Client: What is the target?

Consultant: It is an IclR-ED domain-containing protein from Streptomyces, possibly just one domain of it. The site spans a helix end, neighbouring strands and their loops.

Client: My binder is a 126-residue nanobody, and both chains are numbered sequentially.

Target: MDTDLQKLAGHLQKRGLCAALDDSETTLRTANPLSAHLTEQIATTEGRYITSFGYEIGERGHEASCAERIAHILAVPVQTGPREKAS

Starting nanobody: QVQLVESGGGLVQPGGSLRLSCAASGSIADFKLTGWYRQAPGKQRELVAHITNYGVTNYADSVKGRFTISRDNAKNTVYLQMNSLKPEDTAVYYCNELSLTWTKSSRGFPDVEDSWGQGTQVTVSS

Folding the sequences together gives this model.
Amino acid sequence: MDTDLQKLAGHLQKRGLCAALDDSETTLRTANPLSAHLTEQIATTEGRYITSFGYEIGERGHEASCAERIAHILAVPVQTGPREKAS
Amino acid sequence: QVQLVESGGGLVQPGGSLRLSCAASGSIADFKLTGWYRQAPGKQRELVAHITNYGVTNYADSVKGRFTISRDNAKNTVYLQMNSLKPEDTAVYYCNELSLTWTKSSRGFPDVEDSWGQGTQVTVSS
Repeated sequence: MDTDLQKLAGHLQKRGLCAALDDSETTLRTANPLSAHLTEQIATTEGRYITSFGYEIGERGHEASCAERIAHILAVPVQTGPREKAS
Repeated sequence: QVQLVESGGGLVQPGGSLRLSCAASGSIADFKLTGWYRQAPGKQRELVAHITNYGVTNYADSVKGRFTISRDNAKNTVYLQMNSLKPEDTAVYYCNELSLTWTKSSRGFPDVEDSWGQGTQVTVSS
């Protein structure tokens, strides 16, 4: 059976982010590989994905949109690239 | 310490093909991003393509549809298949690997290893 955090990790990995569960499998560690000081730790509480500082990312069952929000938080969209890569 | 061994460069005519290889010494990491950068004389080094250890790829716009990056995890090797080569593809091609690992001494930040090959020349000329 997949856990909620394992499912979210898969969506983050599909976006090219580093994502690995801790040894207890209660916290998902994720990082922008091109700026590895940009990290988040994600846990679940009552069907919600929450950062270690209490910021709510989203709900279980919506892992793709949750991963998109995490990617925006961790990816610095300051590059001048066109939207062509996003579509 | 990761060591990267590049091979497969050379001289080809326009329209030709080459396959670059980047063999890495075995190291275990939570995440690997391996790829190719190129630098032509007088220009800045630019990304060509990269691939994660999970198989997620990214390509520069100038090479999409012509180049394909792939990974053979059993051989710890990444390949760049370059088709329909143009004179503008002439450059030194460098393999790069970023490895990220969380260890017990990490404080929420991964340990990062950023390794580069010595480069291989690709020349596209008639």

Consultant: All structures and outcomes here are computed predictions, not measurements. Each mutant carries edits to the binder and is compared with the parent sequence, the best design so far.

Client: In which direction do Tyr54Gly and Leu100Phe together push binding?

Consultant: Steeply downward, by prediction. In the parent sequence, CDR2's Tyr54 packs against and hydrogen-bonds to the target's Gln13, while CDR3's Leu100 rests on the target's Cys18 and Pro33. Glycine cannot replace those tyrosine contacts, but the mutant has no reliable pose, and neither edit can be blamed alone.

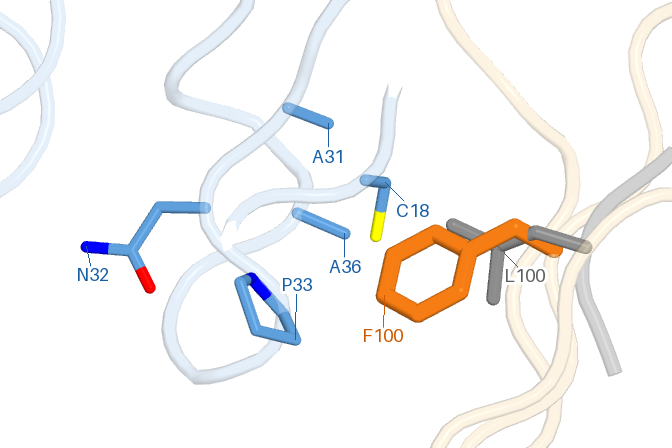
Leu100Phe near the target's Cys18, Pro33 and Ala36, with the old side chain gray, the new one orange and target residues blue. Throughout, dashed lines are the polar contacts of just the one model drawn; the text goes by what most predictions agree on, which may be fewer bonds.

Client: Does Phe109Tyr weaken or strengthen the association?

Consultant: Neither, as modelled, so it is not kept. CDR3's Phe109 lies against the target's His37 and Thr39. With tyrosine the binder shifts and the ring holds only His37, with no apparent benefit from the added hydroxyl.

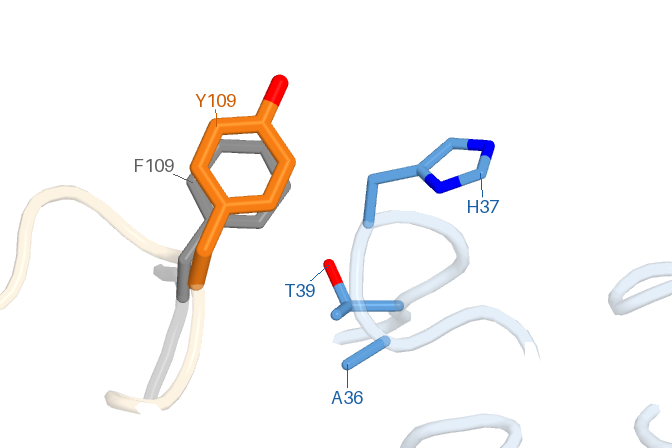
Phe109Tyr beside the target's Ala36, His37 and Thr39.

Client: Is the Trp102His mutant a better binder than the parent sequence?

Consultant: No, it is predicted to be far poorer. CDR3's Trp102 spreads across the target's Cys18, Ala20, Arg29, Thr30 and Ala31. Histidine yields no dependable pose, probably because its smaller, more polar ring cannot cover that stretch of strands.

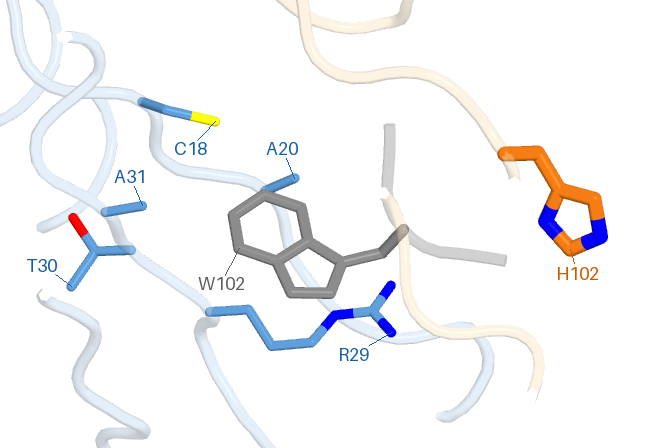
Trp102His, overlaid on the parent pose, by the target's Cys18, Ala20, Arg29 and Ala31.

Client: What is your verdict on Leu33Tyr, Tyr54Asp and Leu100Ile: help, hindrance or neither?

Consultant: A major predicted hindrance, leaving no trustworthy pose. CDR1's Leu33 only grazes the target's Leu34, and tyrosine adds bulk there. Aspartate removes the ring lying on the target's Gln13, and isoleucine changes the shape presented to its Cys18 and Pro33. Any of these could be responsible.

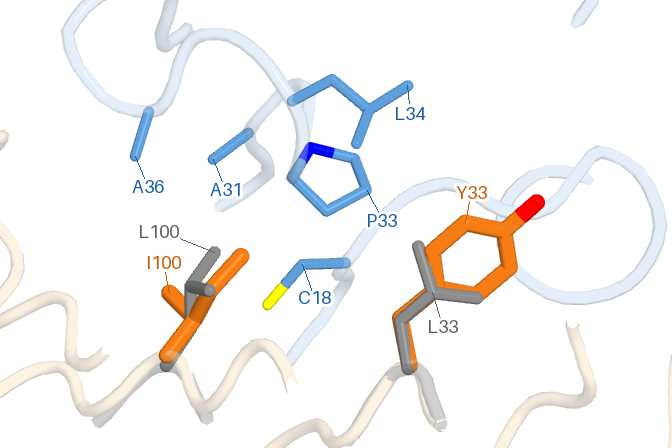
Leu100Ile and Leu33Tyr, overlaid on the parent pose, near the target's Cys18, Pro33 and Leu34.

Client: True or false: Phe31Leu boosts affinity.

Consultant: False; predicted affinity falls sharply. CDR1's Phe31 covers the target's Gly16, Leu17, Cys18 and Pro33, whereas the leucine mutant finds no convincing pose. Being hydrophobic is apparently not enough at this position.

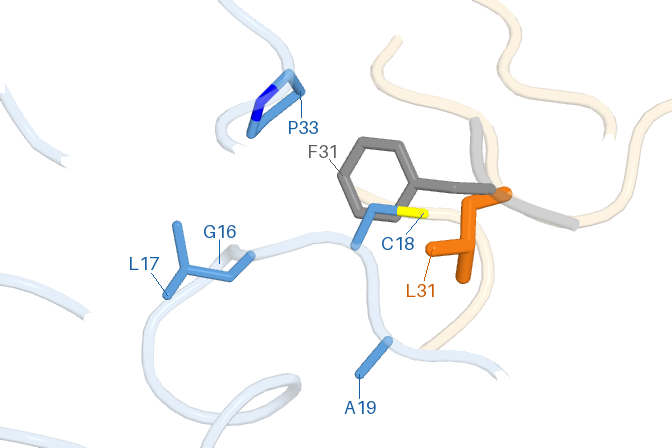
Phe31Leu, overlaid on the parent pose, by the target's Gly16, Leu17, Cys18 and Pro33.

Client: Which way do Phe31Asn and Leu100Phe move binding?

Consultant: Upward in the prediction, and this mutant becomes the parent sequence. Asn31 gives up most of the ring's packing but keeps the target's Cys18 and hydrogen-bonds to its Ala19 backbone, the kind of partner an amide suits. Phe100 retains the target's Cys18 and Pro33. The pose moves, bringing the binder's Pro110 onto the target's Ala31. The credit belongs to the pair, though Phe100 being tolerated here casts suspicion on Tyr54Gly in the first mutant.

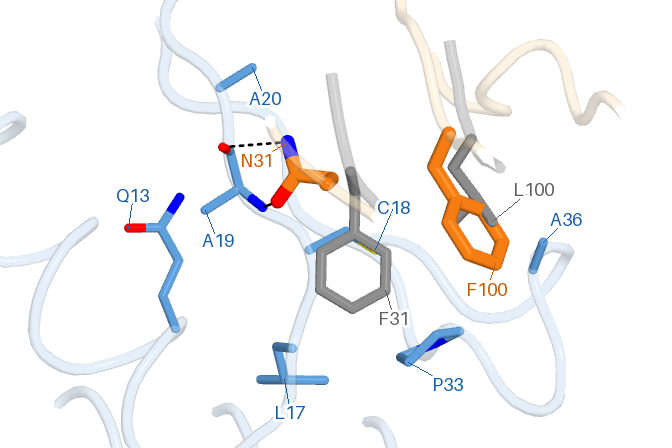
Phe31Asn and Leu100Phe near the target's Gln13, Cys18, Ala19 and Pro33.

Client: Does Phe109His loosen or tighten the association?

Consultant: It does neither in the model, and the parent sequence stands. Histidine keeps the contact with the target's His37 and loses Thr39, while the binder's Asn31 picks up a hydrogen bond to the target's Gln13. A smaller, polar ring seems acceptable at 109.

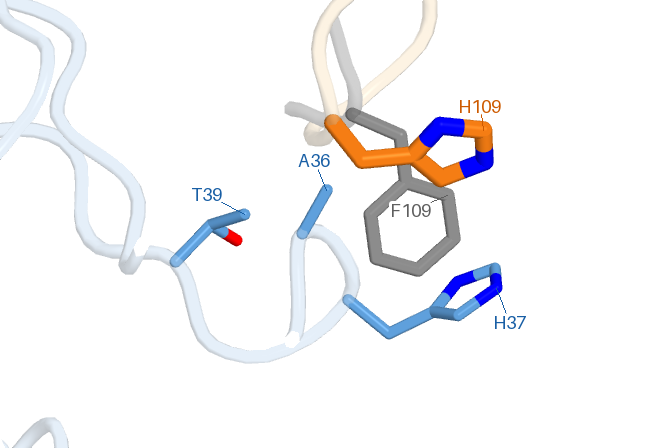
Phe109His beside the target's Ala36, His37 and Thr39.

Client: Does Phe109Tyr make a better binder on this parent sequence?

Consultant: Yes, a better one by prediction, and it is carried forward. Again tyrosine keeps the target's His37 and lets go of Thr39, so the contacts do not explain the gain. The same edit was neutral before Asn31 and Phe100 arrived, suggesting that its value depends on the surrounding sequence.

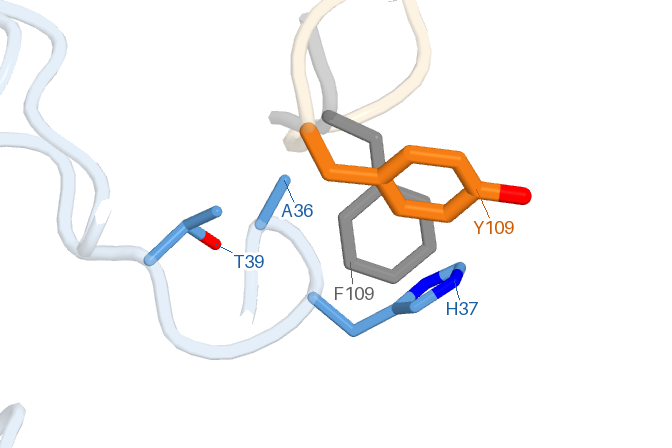
Phe109Tyr next to the target's Ala36, His37 and Thr39.

Client: Are Thr52Arg, Tyr54Val and Gly108Tyr a help, a hindrance or neither?

Consultant: A severe hindrance, computationally, with no credible pose. CDR2's Thr52 skims the target's Gly16, and CDR3's Gly108 hydrogen-bonds through its backbone to the target's Thr39. Large replacements might crowd both spots, while valine cannot supply Tyr54's hydrogen bond to the target's Gln13. Their effects cannot be separated.

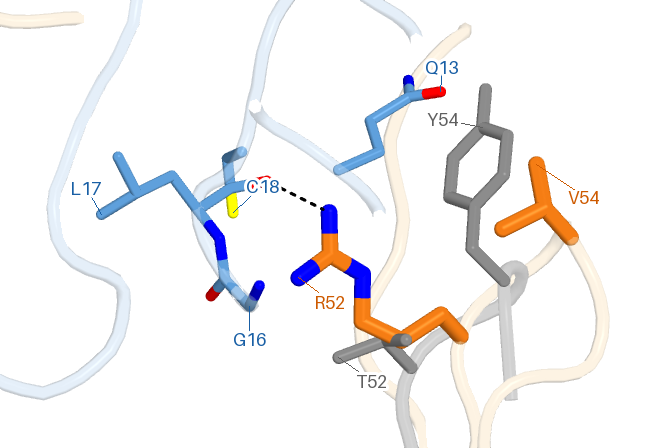
Thr52Arg and Tyr54Val near the target's Gln13, Gly16, Leu17 and Cys18.

Client: True or false: Leu33Ile, Thr52Ser and Phe100Trp raise affinity.

Consultant: False; expected affinity drops a long way, and no pose is well supported. Leu33 and Thr52 only brush the target, at Leu34 and Gly16, whereas Phe100 sits against its Cys18, Pro33 and Ala36. Tryptophan may be too large for that space, though the other edits could contribute.

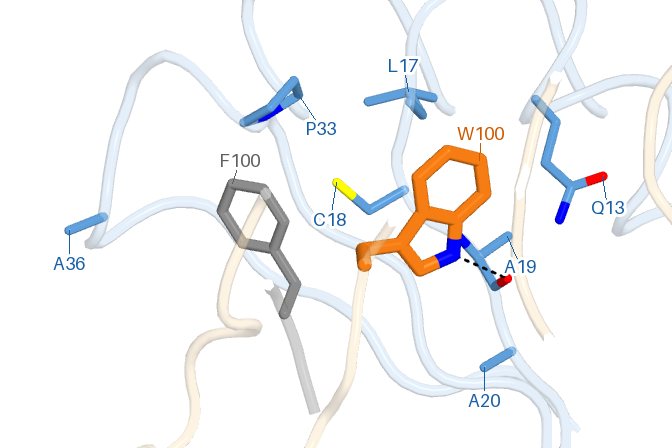
Phe100Trp among the target's Cys18, Pro33 and Ala36.

Client: Where does Thr57Asp send binding?

Consultant: Upward, as computed, so Asp57 joins the parent sequence. This CDR2 position makes no lasting contact with the target before or after. The added negative charge might act at a distance or affect the loop, but the contacts offer no explanation.

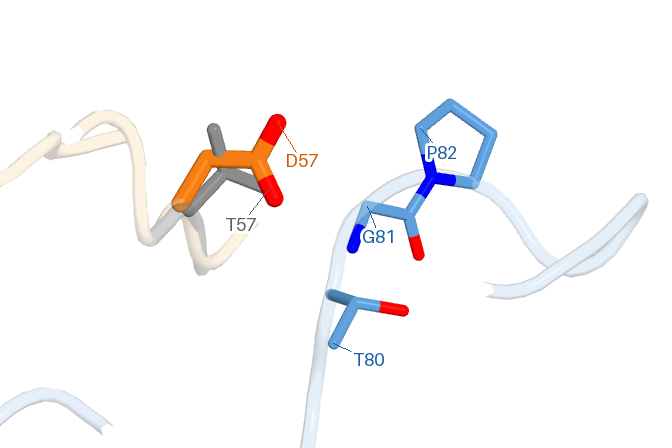
Thr57Asp, with the old binder overlaid on the new pose, and the target's Thr80, Gly81 and Pro82.

Client: Do Gly55Tyr, Leu98Lys and Gly108Ser weaken or strengthen the association?

Consultant: They strengthen it in the model, and all are kept. Gly108 by now only skirts the target's Thr39 and Gln41, while serine, small and polar, hydrogen-bonds to Thr39. CDR2's position 55 still has no stable contact, and CDR3's position 98 still just grazes the target's Pro33. The serine bond is a plausible cause, but no mutant isolates it.

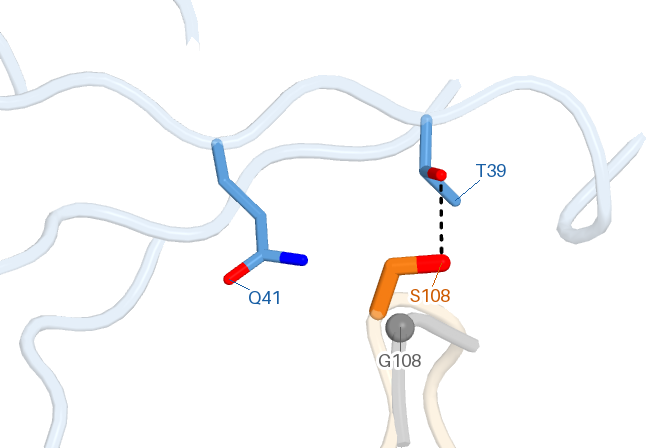
Gly108Ser beside the target's Thr39 and Gln41.

Client: Is the mutant with Ser105Tyr and Val112Asn a better binder?

Consultant: No, a much poorer one, according to the prediction. These CDR3 positions lose their light touches on the target's Arg29 and Ala36, respectively. The binder shifts, gaining packing on the target's Arg15 and Thr39, while Tyr109 replaces Phe100 and Pro110 against the target's Ala36. Peripheral residues may therefore help position the central ones.

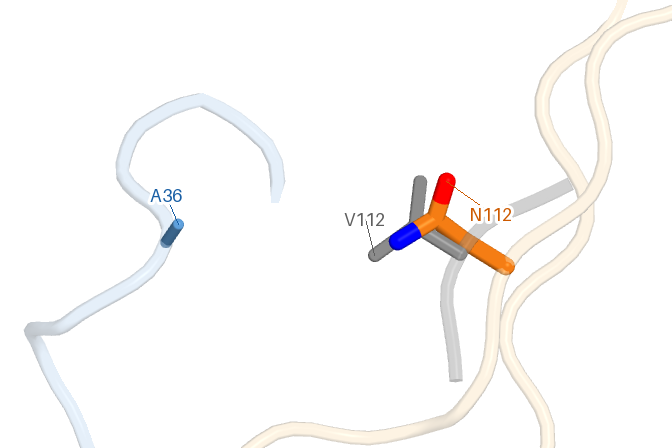
Val112Asn near the target's Ala36.

Client: What is the verdict on Asn31Gly?

Consultant: A large predicted hindrance. In the parent sequence, Asn31 packs on the target's Cys18 and hydrogen-bonds to its Gln13 and Ala19 backbone. Glycine loses those bonds and scarcely reaches Cys18, and the pose changes, suggesting that the amide helps anchor CDR1.

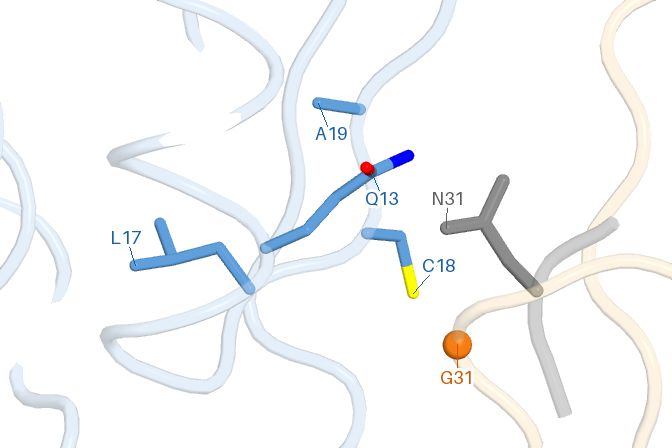
Asn31Gly by the target's Gln13, Cys18 and Ala19.

Client: True or false: Asn31Ser increases affinity.

Consultant: False; modelled affinity goes far down. Serine still packs on the target's Cys18, and the binder's Leu33 settles against the target's Leu34, but the hydrogen bonds to Gln13 and Ala19 vanish. A short hydroxyl side chain presumably cannot bridge them as the amide does.

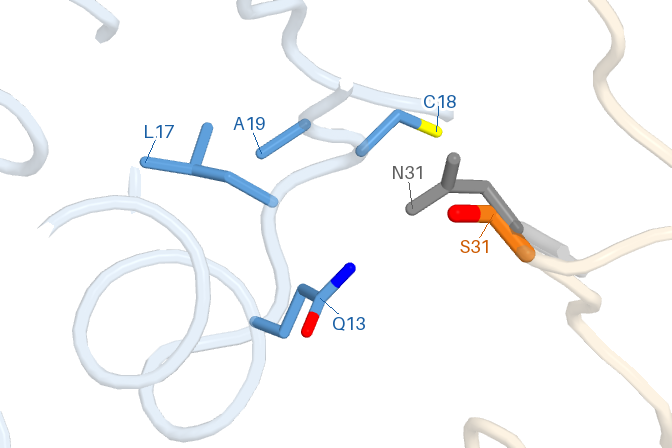
Asn31Ser by the target's Gln13, Cys18 and Ala19.

Client: In which direction do Asn31Gln, Tyr54Arg and Val56Leu push binding?

Consultant: Sharply downward, by prediction, and the pose becomes unreliable. Asn31 and Tyr54 both hydrogen-bond to the target's Gln13, and CDR2's Val56 nestles against its Lys14, Gly16 and Gln79. Glutamine moves the amide outward, leucine adds bulk, and arginine brings positive charge near the target's Lys14 and Arg15. Each could contribute.

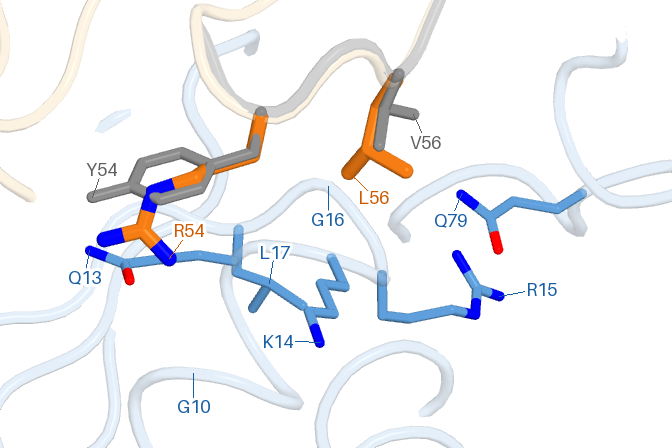
Val56Leu and Tyr54Arg, overlaid on the parent pose, near the target's Gln13, Lys14, Gly16 and Gln79.

Client: Do Gly55's replacement Tyr55Phe, along with Phe100Tyr and Val112Phe, weaken or strengthen the association?

Consultant: They weaken it greatly in the model. Tyr100 keeps the target's Cys18 and Pro33 and adds a hydrogen bond to the Pro33 backbone, but loses Ala36 as the pose moves. Phe112 also loses valine's slight touch on Ala36, and position 55 remains without steady contact. The culprit is uncertain, but an extra hydrogen bond does not guarantee a gain.

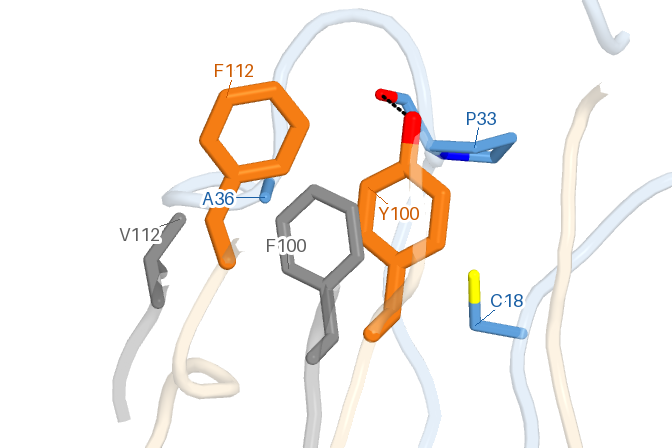
Phe100Tyr and Val112Phe near the target's Cys18, Pro33 and Ala36.

Client: Which design comes out best overall?

Consultant: The one carrying Phe31Asn, Gly55Tyr, Thr57Asp, Leu98Lys, Leu100Phe, Gly108Ser and Phe109Tyr. It is predicted to bind far better than the start, with a confidently modelled interface.

Final nanobody: QVQLVESGGGLVQPGGSLRLSCAASGSIADNKLTGWYRQAPGKQRELVAHITNYYVDNYADSVKGRFTISRDNAKNTVYLQMNSLKPEDTAVYYCNEKSFTWTKSSRSYPDVEDSWGQGTQVTVSS

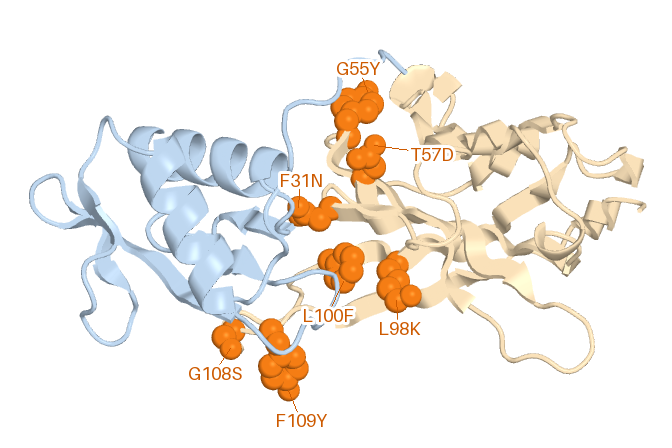
The final complex, with the target pale blue, the binder pale orange and side chains that differ from the start as orange spheres.

Client: What does this target want from a binder?

Consultant: The predictions favor rings on its nonpolar surface, with well-placed hydrogen bonds around them. Trp102 covers the target's Cys18 to Ala20 and Arg29 to Ala31, and Phe100 fits against its Cys18, Pro33 and Ala36. Asn31 supplies an amide linking the target's Gln13 and Ala19 backbone. Tyr54 also holds Gln13, and every mutant replacing it fares badly, although always alongside other edits.

Around that core, the modelled interface has compact Val56 on the target's Lys14, Gly16 and Gln79, Ser108 bonding to its Thr39, and Pro110 on its Ala31 and Ala36. Tyr109 and Asp57 are favored for reasons the contacts leave open.

The predictions argue most clearly against histidine at 102 and leucine, glycine or serine at 31. With less certainty, since those edits come in groups, they also discourage rings larger than phenylalanine at 100 and replacing Val112.